Nanobody variants against a polymerase nucleotidyl transferase domain

The target was a polymerase nucleotidyl transferase domain-containing protein from Cyanobacteriota.

Target sequence: MKREDVLAILAAHKDNLKGLGVKSLDLFGSVARDEARPDSDVDFLVEFTQPGGLFQLFRVQHYLEDILGCAIDLGTEDALREHLREPILKEAIRAL

Starting nanobody: QLQLVESGGGLVQPGGSLRLSCEASGFTFSEYIMGWYRQAPGKQRELVALIMTDGSTNYADSVKGRFTISRDNAKNTVYLQMNSLRPEDTAIYYCAKVELRYSRAMLGPYAYWGKGTPVTVSS

Predicted starting complex, target first:
Amino acid sequence: MKREDVLAILAAHKDNLKGLGVKSLDLFGSVARDEARPDSDVDFLVEFTQPGGLFQLFRVQHYLEDILGCAIDLGTEDALREHLREPILKEAIRAL
Amino acid sequence: QLQLVESGGGLVQPGGSLRLSCEASGFTFSEYIMGWYRQAPGKQRELVALIMTDGSTNYADSVKGRFTISRDNAKNTVYLQMNSLRPEDTAIYYCAKVELRYSRAMLGPYAYWGKGTPVTVSS
């Protein structure tokens, strides 16, 4: 998917994502760089309004898969591999 | 070899109850988060309930107060007690083993699930 298409879809579903407890979503990886292939995952960092644990992550992941129609790699900033933290945060784009 | 075998599904009238069971093998059951998913015709799988290793539970809003997840570590079995069933609960119900795994970039949730047991709620 192209970056602009991902951003447009997320904007259209903003209220539902907020209703699932999402405070923010940051887009990173090949989609954020506009280098994604048709079979690429879409990579997100999520921040929740309150800690929700695994249940909330799965709910948001499935919702994003549904609205975007592709595989989603979802996690919190704390879950980033340490050596990839700085490069990912530099490329990340606020998507919600 | 890892196996999850669901049972207890069937046909039930609205307002009725069912108890689903899932027998697990091929892993140390007590060390893993277990869950139930469901998939209605034409929809994506929906997470219904999780039970943590410490016994704490989480539920989808649509089933809170009606469904109860439980586990028996001695029998390597996870259960879903479903009460006050509604036609919208009609789905194939899947037992799941949940774990955290690293992708290329980060630690994230992964699920392994069984073949499912069908539940039909119909008058």
């Amino acid at each position: 998917m192209k970056r602009e298409d991902v951003l447009a879809i997320l904007a259209a579903h903003k209220d539902n994502l907020k209703g699932l407890g999402v405070k923010s979503l940051d887009l990173f990886g090949s989609v954020a760089r506009d280098e994604a292939r048709p079979d690429s995952d879409v990579d997100f960092l999520v921040e929740f309004t309150q800690p929700g644990g695994l249940f909330q992550l799965f709910r948001v992941q499935h919702y994003l898969e549904d609205i975007l129609g592709c595989a989603i790699d979802l996690g919190t900033e704390d879950a980033l591999r340490e050596h990839l933290r700085e490069p990912i945060l530099k490329e990340a784009i606020r998507a919600l | 070899q890892l196996q999850l075998v669901e049972s207890g599904g069937g046909l039930v009238q609205p307002g009725g109850s069912l108890r689903l069971s899932c027998e697990a093998s091929g892993f140390t059951f007590s060390e893993y988060i277990m869950g139930w998913y469901r998939q209605a015709p034409g929809k994506q799988r929906e997470l219904v309930a999780l039970i943590m290793t410490d016994g704490s539970t989480n539920y989808a809003d649509s089933v809170k107060g009606r469904f109860t997840i439980s586990r028996d570590n001695a029998k390597n079995t996870v259960y879903l007690q479903m009460n006050s069933l509604r036609p919208e609960d009609t789905a194939i119900y899947y037992c799941a083993k949940v774990e955290l795994r690293y992708s290329r970039a980060m630690l994230g949730p992964y699920a392994y699930w069984g073949k499912g047991t069908p539940v039909t709620v119909s008058s």

All structures were predicted, and each outcome came from comparing computed interfaces rather than from a measurement.

The first mutant made the changes Tyr102Arg, Leu107Trp and Pro109Ala in CDR3 of the starting template, and predicted affinity fell. Tyr102 had lain against target Arg81, Leu107 had shared a backbone hydrogen bond with target Ala79, and Pro109 had touched target Leu57 and Phe58. The mutant could not be placed reliably, leaving its contacts unknown.

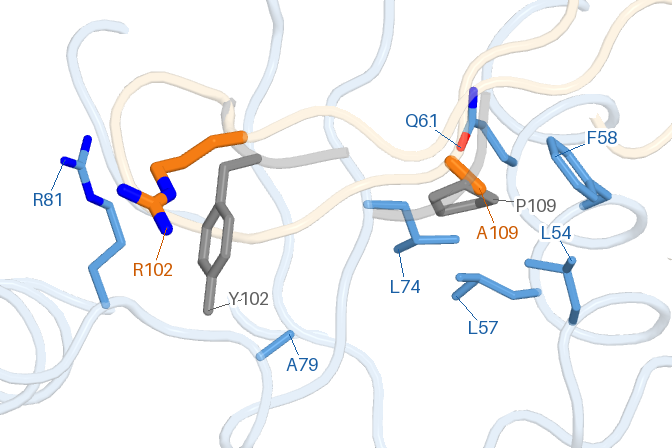
Pro109Ala and Tyr102Arg near target Leu57, Phe58 and Arg81, with old side chains gray, new ones orange and target residues blue. The close-ups each come from a single predicted structure, whose polar contacts are dashed; only those that persist from model to model count as bonds in the text.

Leu50Phe in CDR2 with Ala105Gly in CDR3 also lowered predicted affinity. The original side chains had met target Phe55 and Phe28, respectively. Glycine may have loosened the loop, but there was no dependable model to check this against.

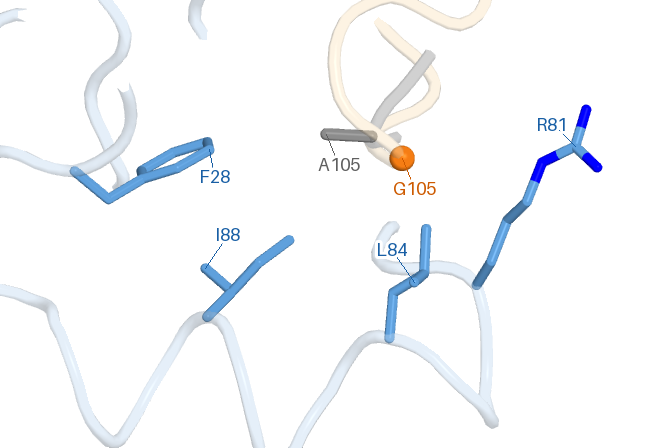
Ala105Gly beside target Phe28 and Arg81.

With Leu50Thr and the CDR3 change Tyr110His, predicted affinity stayed about level, and the template was retained. Threonine still reached target Phe55, while either residue at 110 only grazed target Phe58.

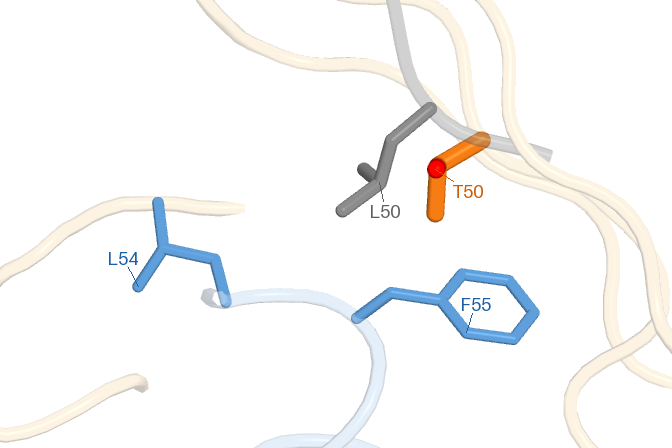
Leu50Thr next to target Leu54 and Phe55.

Tyr102Trp, Leu107Phe and Gly108Thr, all in CDR3, raised predicted affinity sharply, and this mutant became the template. Trp102 stayed against target Arg81, and Phe107 kept the backbone bond to target Ala79. Where glycine had made little contact, Thr108 rested on target Asp73 and hydrogen-bonded to the backbone of target Leu74. Both that bond and a broader ring against arginine plausibly helped, though their effects were not separated.

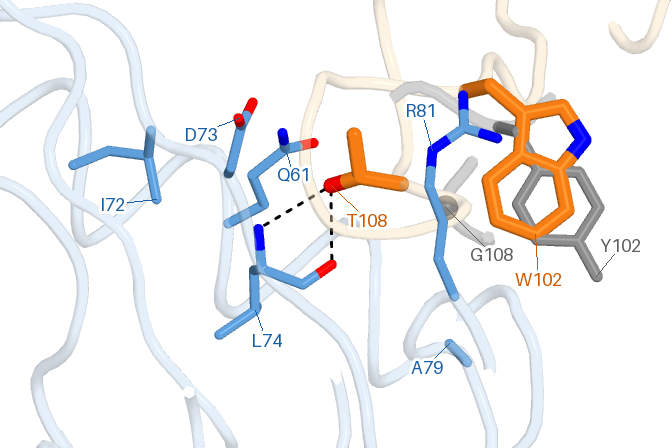
Gly108Thr and Tyr102Trp with target Asp73, Leu74 and Arg81.

After Tyr59Met in CDR2 and Ala105Tyr, predicted affinity rose again, and both changes were carried forward. Tyr105 preserved alanine's contact with target Phe28 and backbone bond to target Arg81, while extending to target Asp43 and Ile88. That added reach seemed the likelier cause, since neither residue at 59 did more than brush target Phe55.

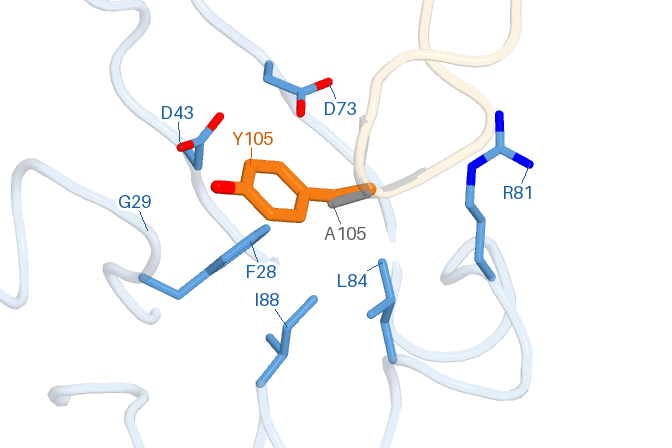
Ala105Tyr among target Phe28, Asp43 and Ile88.

Leu50Phe with Met106Leu in CDR3 brought a fall in predicted affinity. In the template, Leu50 touched target Phe55 and Phe58; phenylalanine traded the former for target Leu54. Leu106 kept methionine's target neighbors: Phe28, Asp73, Leu74, Gly75, Ala79 and Leu80. Elsewhere, backbone hydrogen bonds from binder Arg45 to target Asp66 and from binder Pro109 to target Gln61 disappeared, suggesting a shifted fit.

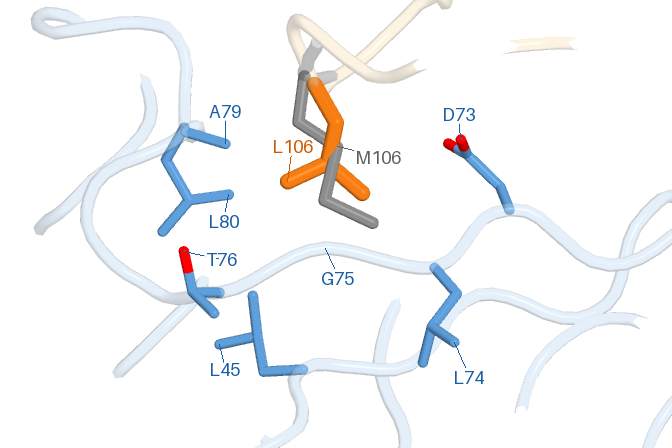
Met106Leu surrounded by target Asp73, Leu74, Ala79 and Leu80.

The next mutant paired Ser103Asp in CDR3 with Tyr105Ala, and predicted affinity fell steeply. No trustworthy complex emerged. Ser103 had hydrogen-bonded to target Asp73, so aspartate probably brought two negative charges together, while alanine gave up the ring that had reached target Asp43 and Ile88.

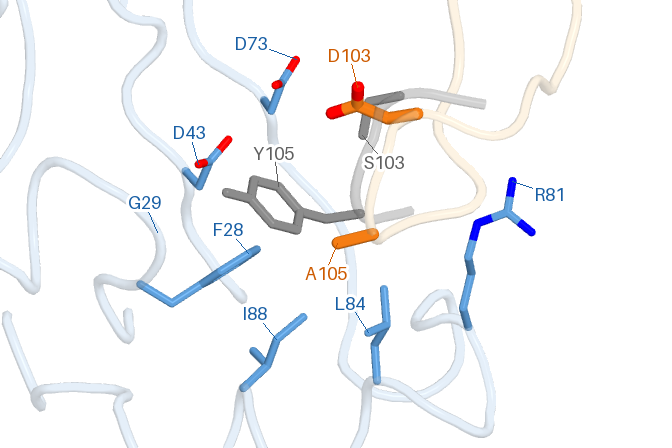
Tyr105Ala and Ser103Asp near target Phe28, Asp43, Asp73 and Ile88.

Combining Leu50Phe, Met59Tyr and Trp102Tyr caused a large fall in predicted affinity. Phe50 exchanged target Phe58 for Leu54, Tyr102 offered target Arg81 a smaller ring, and position 59 remained peripheral. Binder Asn58 and Leu100 also lost touch with target Phe55 and Leu54, respectively, so the disturbance extended beyond the changed residues.

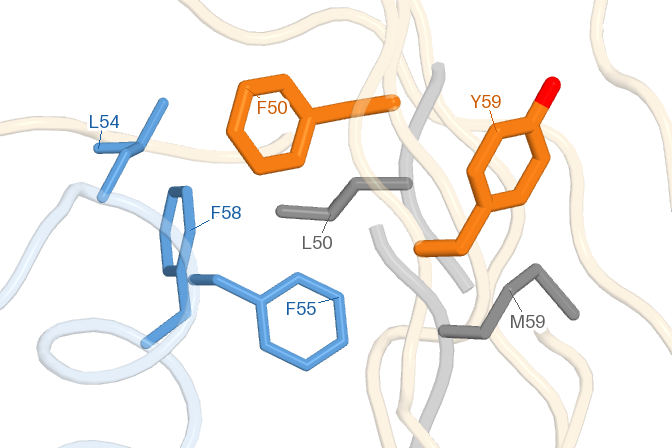
Leu50Phe and Met59Tyr with target Leu54, Phe55 and Phe58.

For Asn58Ile in CDR2 with Trp102Ala, predicted affinity dropped far below the template's. Isoleucine maintained asparagine's contact with target Phe55, but Ala102 scarcely reached target Arg81, and the backbone bond between binder Phe107 and target Ala79 was lost. The tryptophan may therefore have helped seat the surrounding loop.

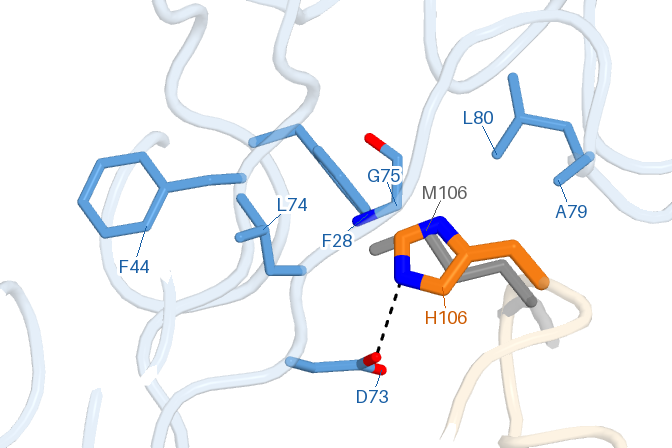
Met106His with target Phe28, Asp73, Ala79 and Leu80.

A further mutant of the same template carried Met59Phe, Met106His and Pro109Phe, and predicted affinity fell heavily. His106 gained a hydrogen bond to target Asp73 but lost contact with target Ala79. Phe109 added target Leu54 while losing the backbone bond to target Gln61, and Phe59 hardly met the target. A polar ring in a largely nonpolar site, or the loss of proline's rigidity, could have outweighed the new contacts.

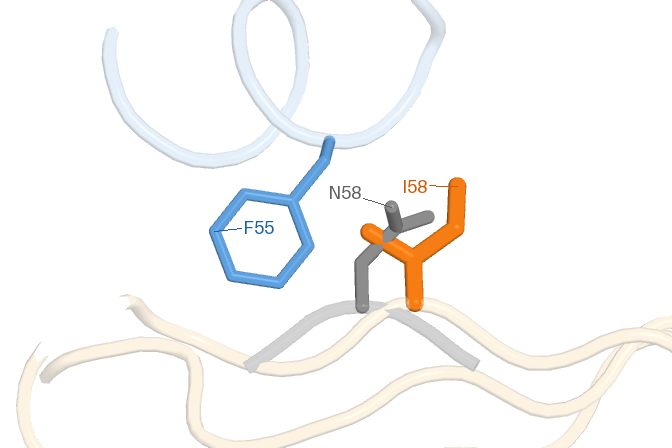
Asn58Ile beside target Phe55.

Met59Phe, Tyr105Arg and Phe107His together lowered predicted affinity greatly. Arg105 formed a salt bridge with target Glu91, but left target Asp43 and came near the like charge of target Arg33, which may have offset the gain. His107 retained the backbone bond to target Ala79, and position 59 again made little contact.

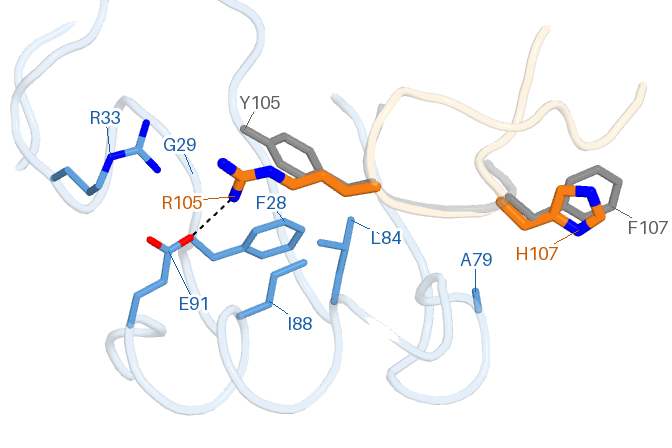
Tyr105Arg and Phe107His near target Arg33, Ala79 and Glu91.

When Leu50Phe was joined by Met106Gly, predicted affinity fell sharply. The nanobody had no reliable placement on the target. Glycine removed the side chain that had nestled among target Phe28, Leu74 and Leu80, a likely cost, although Phe50 may have contributed.

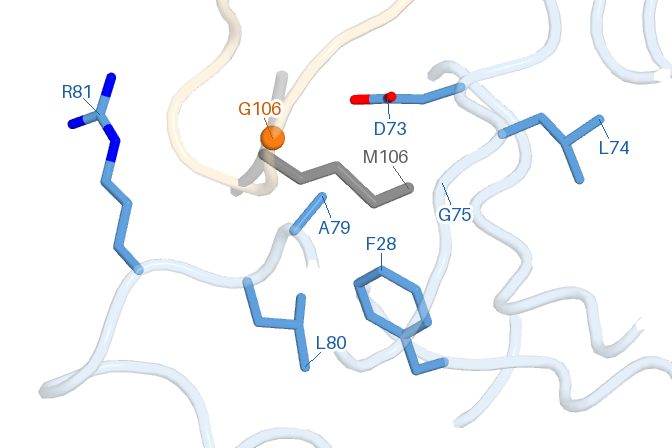
Met106Gly among target Phe28, Leu74 and Leu80.

Ile33Leu in CDR1 with Pro109His produced another large fall in predicted affinity. Both residues at 33 only skimmed target Leu54. His109 added a hydrogen bond to target Gln61 but let go of target Leu57. As with phenylalanine at this position, the result suggested that proline's compact, rigid ring mattered more than an extra interaction.

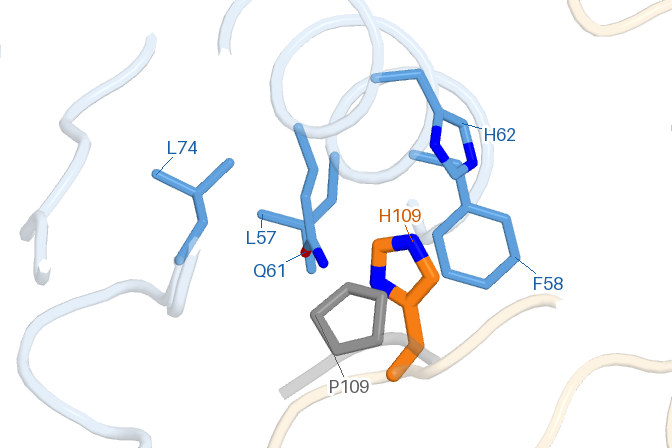
Pro109His beside target Leu57, Phe58 and Gln61.

With Met59Tyr and the CDR3 change Val98Leu, predicted affinity rose, making this mutant the template. Leu98 lay against target Phe58 as valine had, and its longer side chain may have fitted the ring more snugly. Tyr59 stayed at the margin. Binder Arg45 gained packing against target Asp66, and binder Met52 against target Leu54, although Pro109 lost its backbone bond to target Gln61.

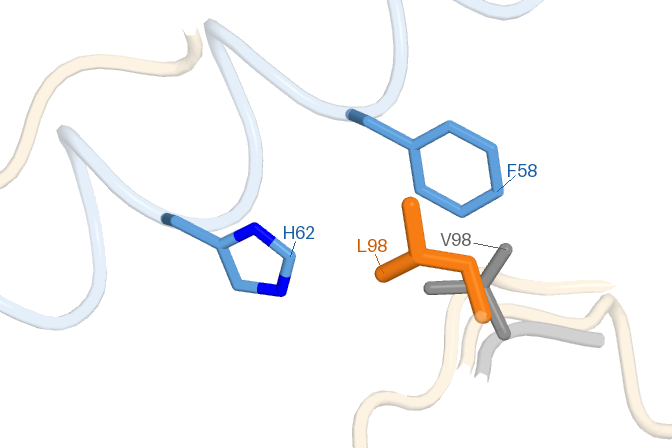
Val98Leu with target Phe58 and His62.

Trp102Tyr, Tyr105Glu and Thr108Val sent predicted affinity steeply down. Glu105 placed a negative charge near target Asp43 and Asp73, probably causing repulsion. Val108, lacking threonine's hydroxyl, lost the hydrogen bond to target Leu74, and binder Ser103 lost its bond to target Asp73. Tyr102 still met target Arg81.

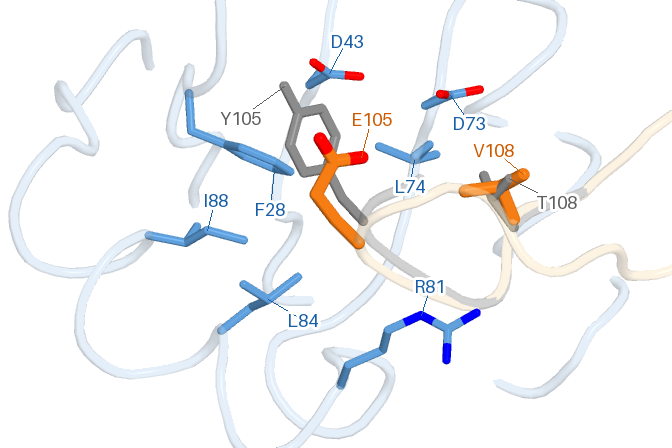
Tyr105Glu and Thr108Val near target Asp43, Asp73 and Leu74.

In the Leu50Met and Thr108Gln mutant, predicted affinity fell. Met50 added contact with target Leu54, and Gln108 kept threonine's interactions while also hydrogen-bonding to target Asp73. Binder Ser103 lost its own bond to that aspartate, perhaps through competition, but the contacts did not clearly explain the fall.

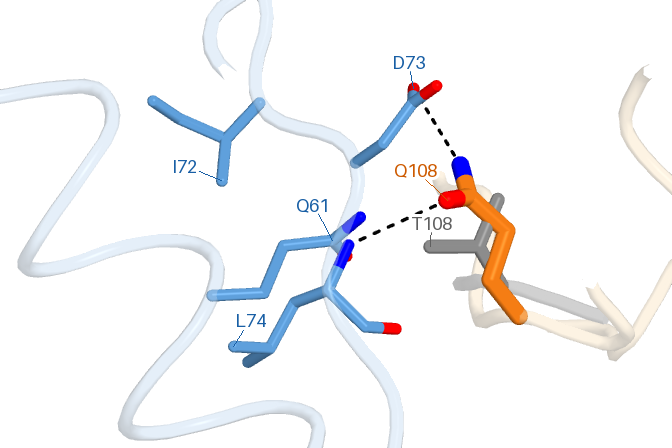
Thr108Gln beside target Asp73 and Leu74.

Trp102Thr with Phe107Leu lowered predicted affinity by a wide margin. Thr102 made almost no contact with target Arg81, whereas Leu107 preserved the backbone bond to target Ala79. Binder Leu50 also parted from target Phe58. Like the Ala102 mutant, this pointed to the value of a large ring beside the arginine.

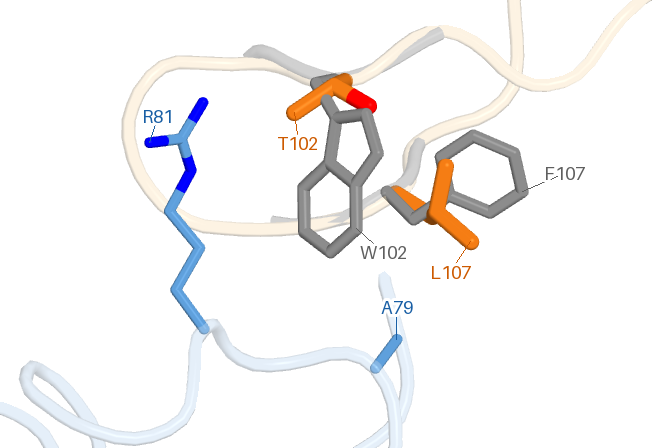
Phe107Leu and Trp102Thr with target Ala79 and Arg81.

The best design overall was the template produced by Met59Tyr and Val98Leu, with predicted affinity far above the start. Position 59 had returned to tyrosine, leaving Val98Leu, Tyr102Trp, Ala105Tyr, Leu107Phe and Gly108Thr as the net changes, and the complex was modelled with confidence.

Final nanobody: QLQLVESGGGLVQPGGSLRLSCEASGFTFSEYIMGWYRQAPGKQRELVALIMTDGSTNYADSVKGRFTISRDNAKNTVYLQMNSLRPEDTAIYYCAKLELRWSRYMFTPYAYWGKGTPVTVSS

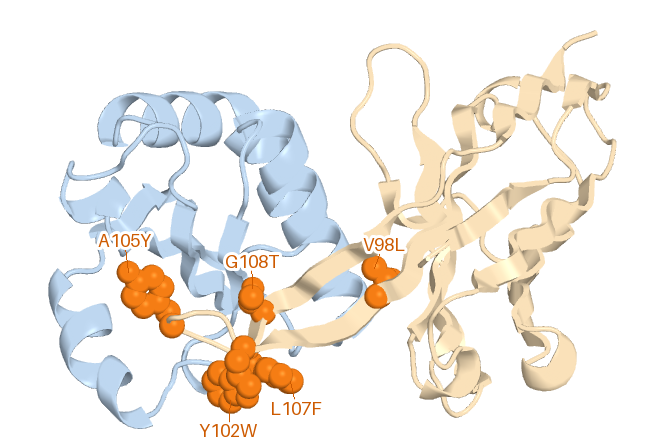
The final complex, with the target pale blue, the binder pale orange and side chains that differ from the start as orange spheres.

The predictions favored a CDR3 held by backbone hydrogen bonds to target Ala79 and Arg81. Because changes came in groups, the side-chain preferences remained inferences: tryptophan at 102 against target Arg81, tyrosine at 105 spanning target Phe28 and Ile88, and methionine at 106 among target Phe28, Leu74 and Leu80. Small hydroxyl side chains at 103 and 108 suited target Asp73 and the Leu74 backbone. On the target's helical face, Leu54, Phe55, Leu57 and Phe58 were best covered by aliphatic binder residues, notably Leu50, Leu98, Leu100 and Pro109. The framework completed the interface, with Tyr37 on target His62 and Arg45 forming salt bridges to target Glu65 and Asp66.

The predictions disfavored mutants with small residues at binder position 102, an acid at 103, either charge at 105, phenylalanine at 50, or any tested replacement of Met106 or Pro109. An added hydrogen bond or salt bridge often failed to raise predicted affinity when existing contacts were lost along with it.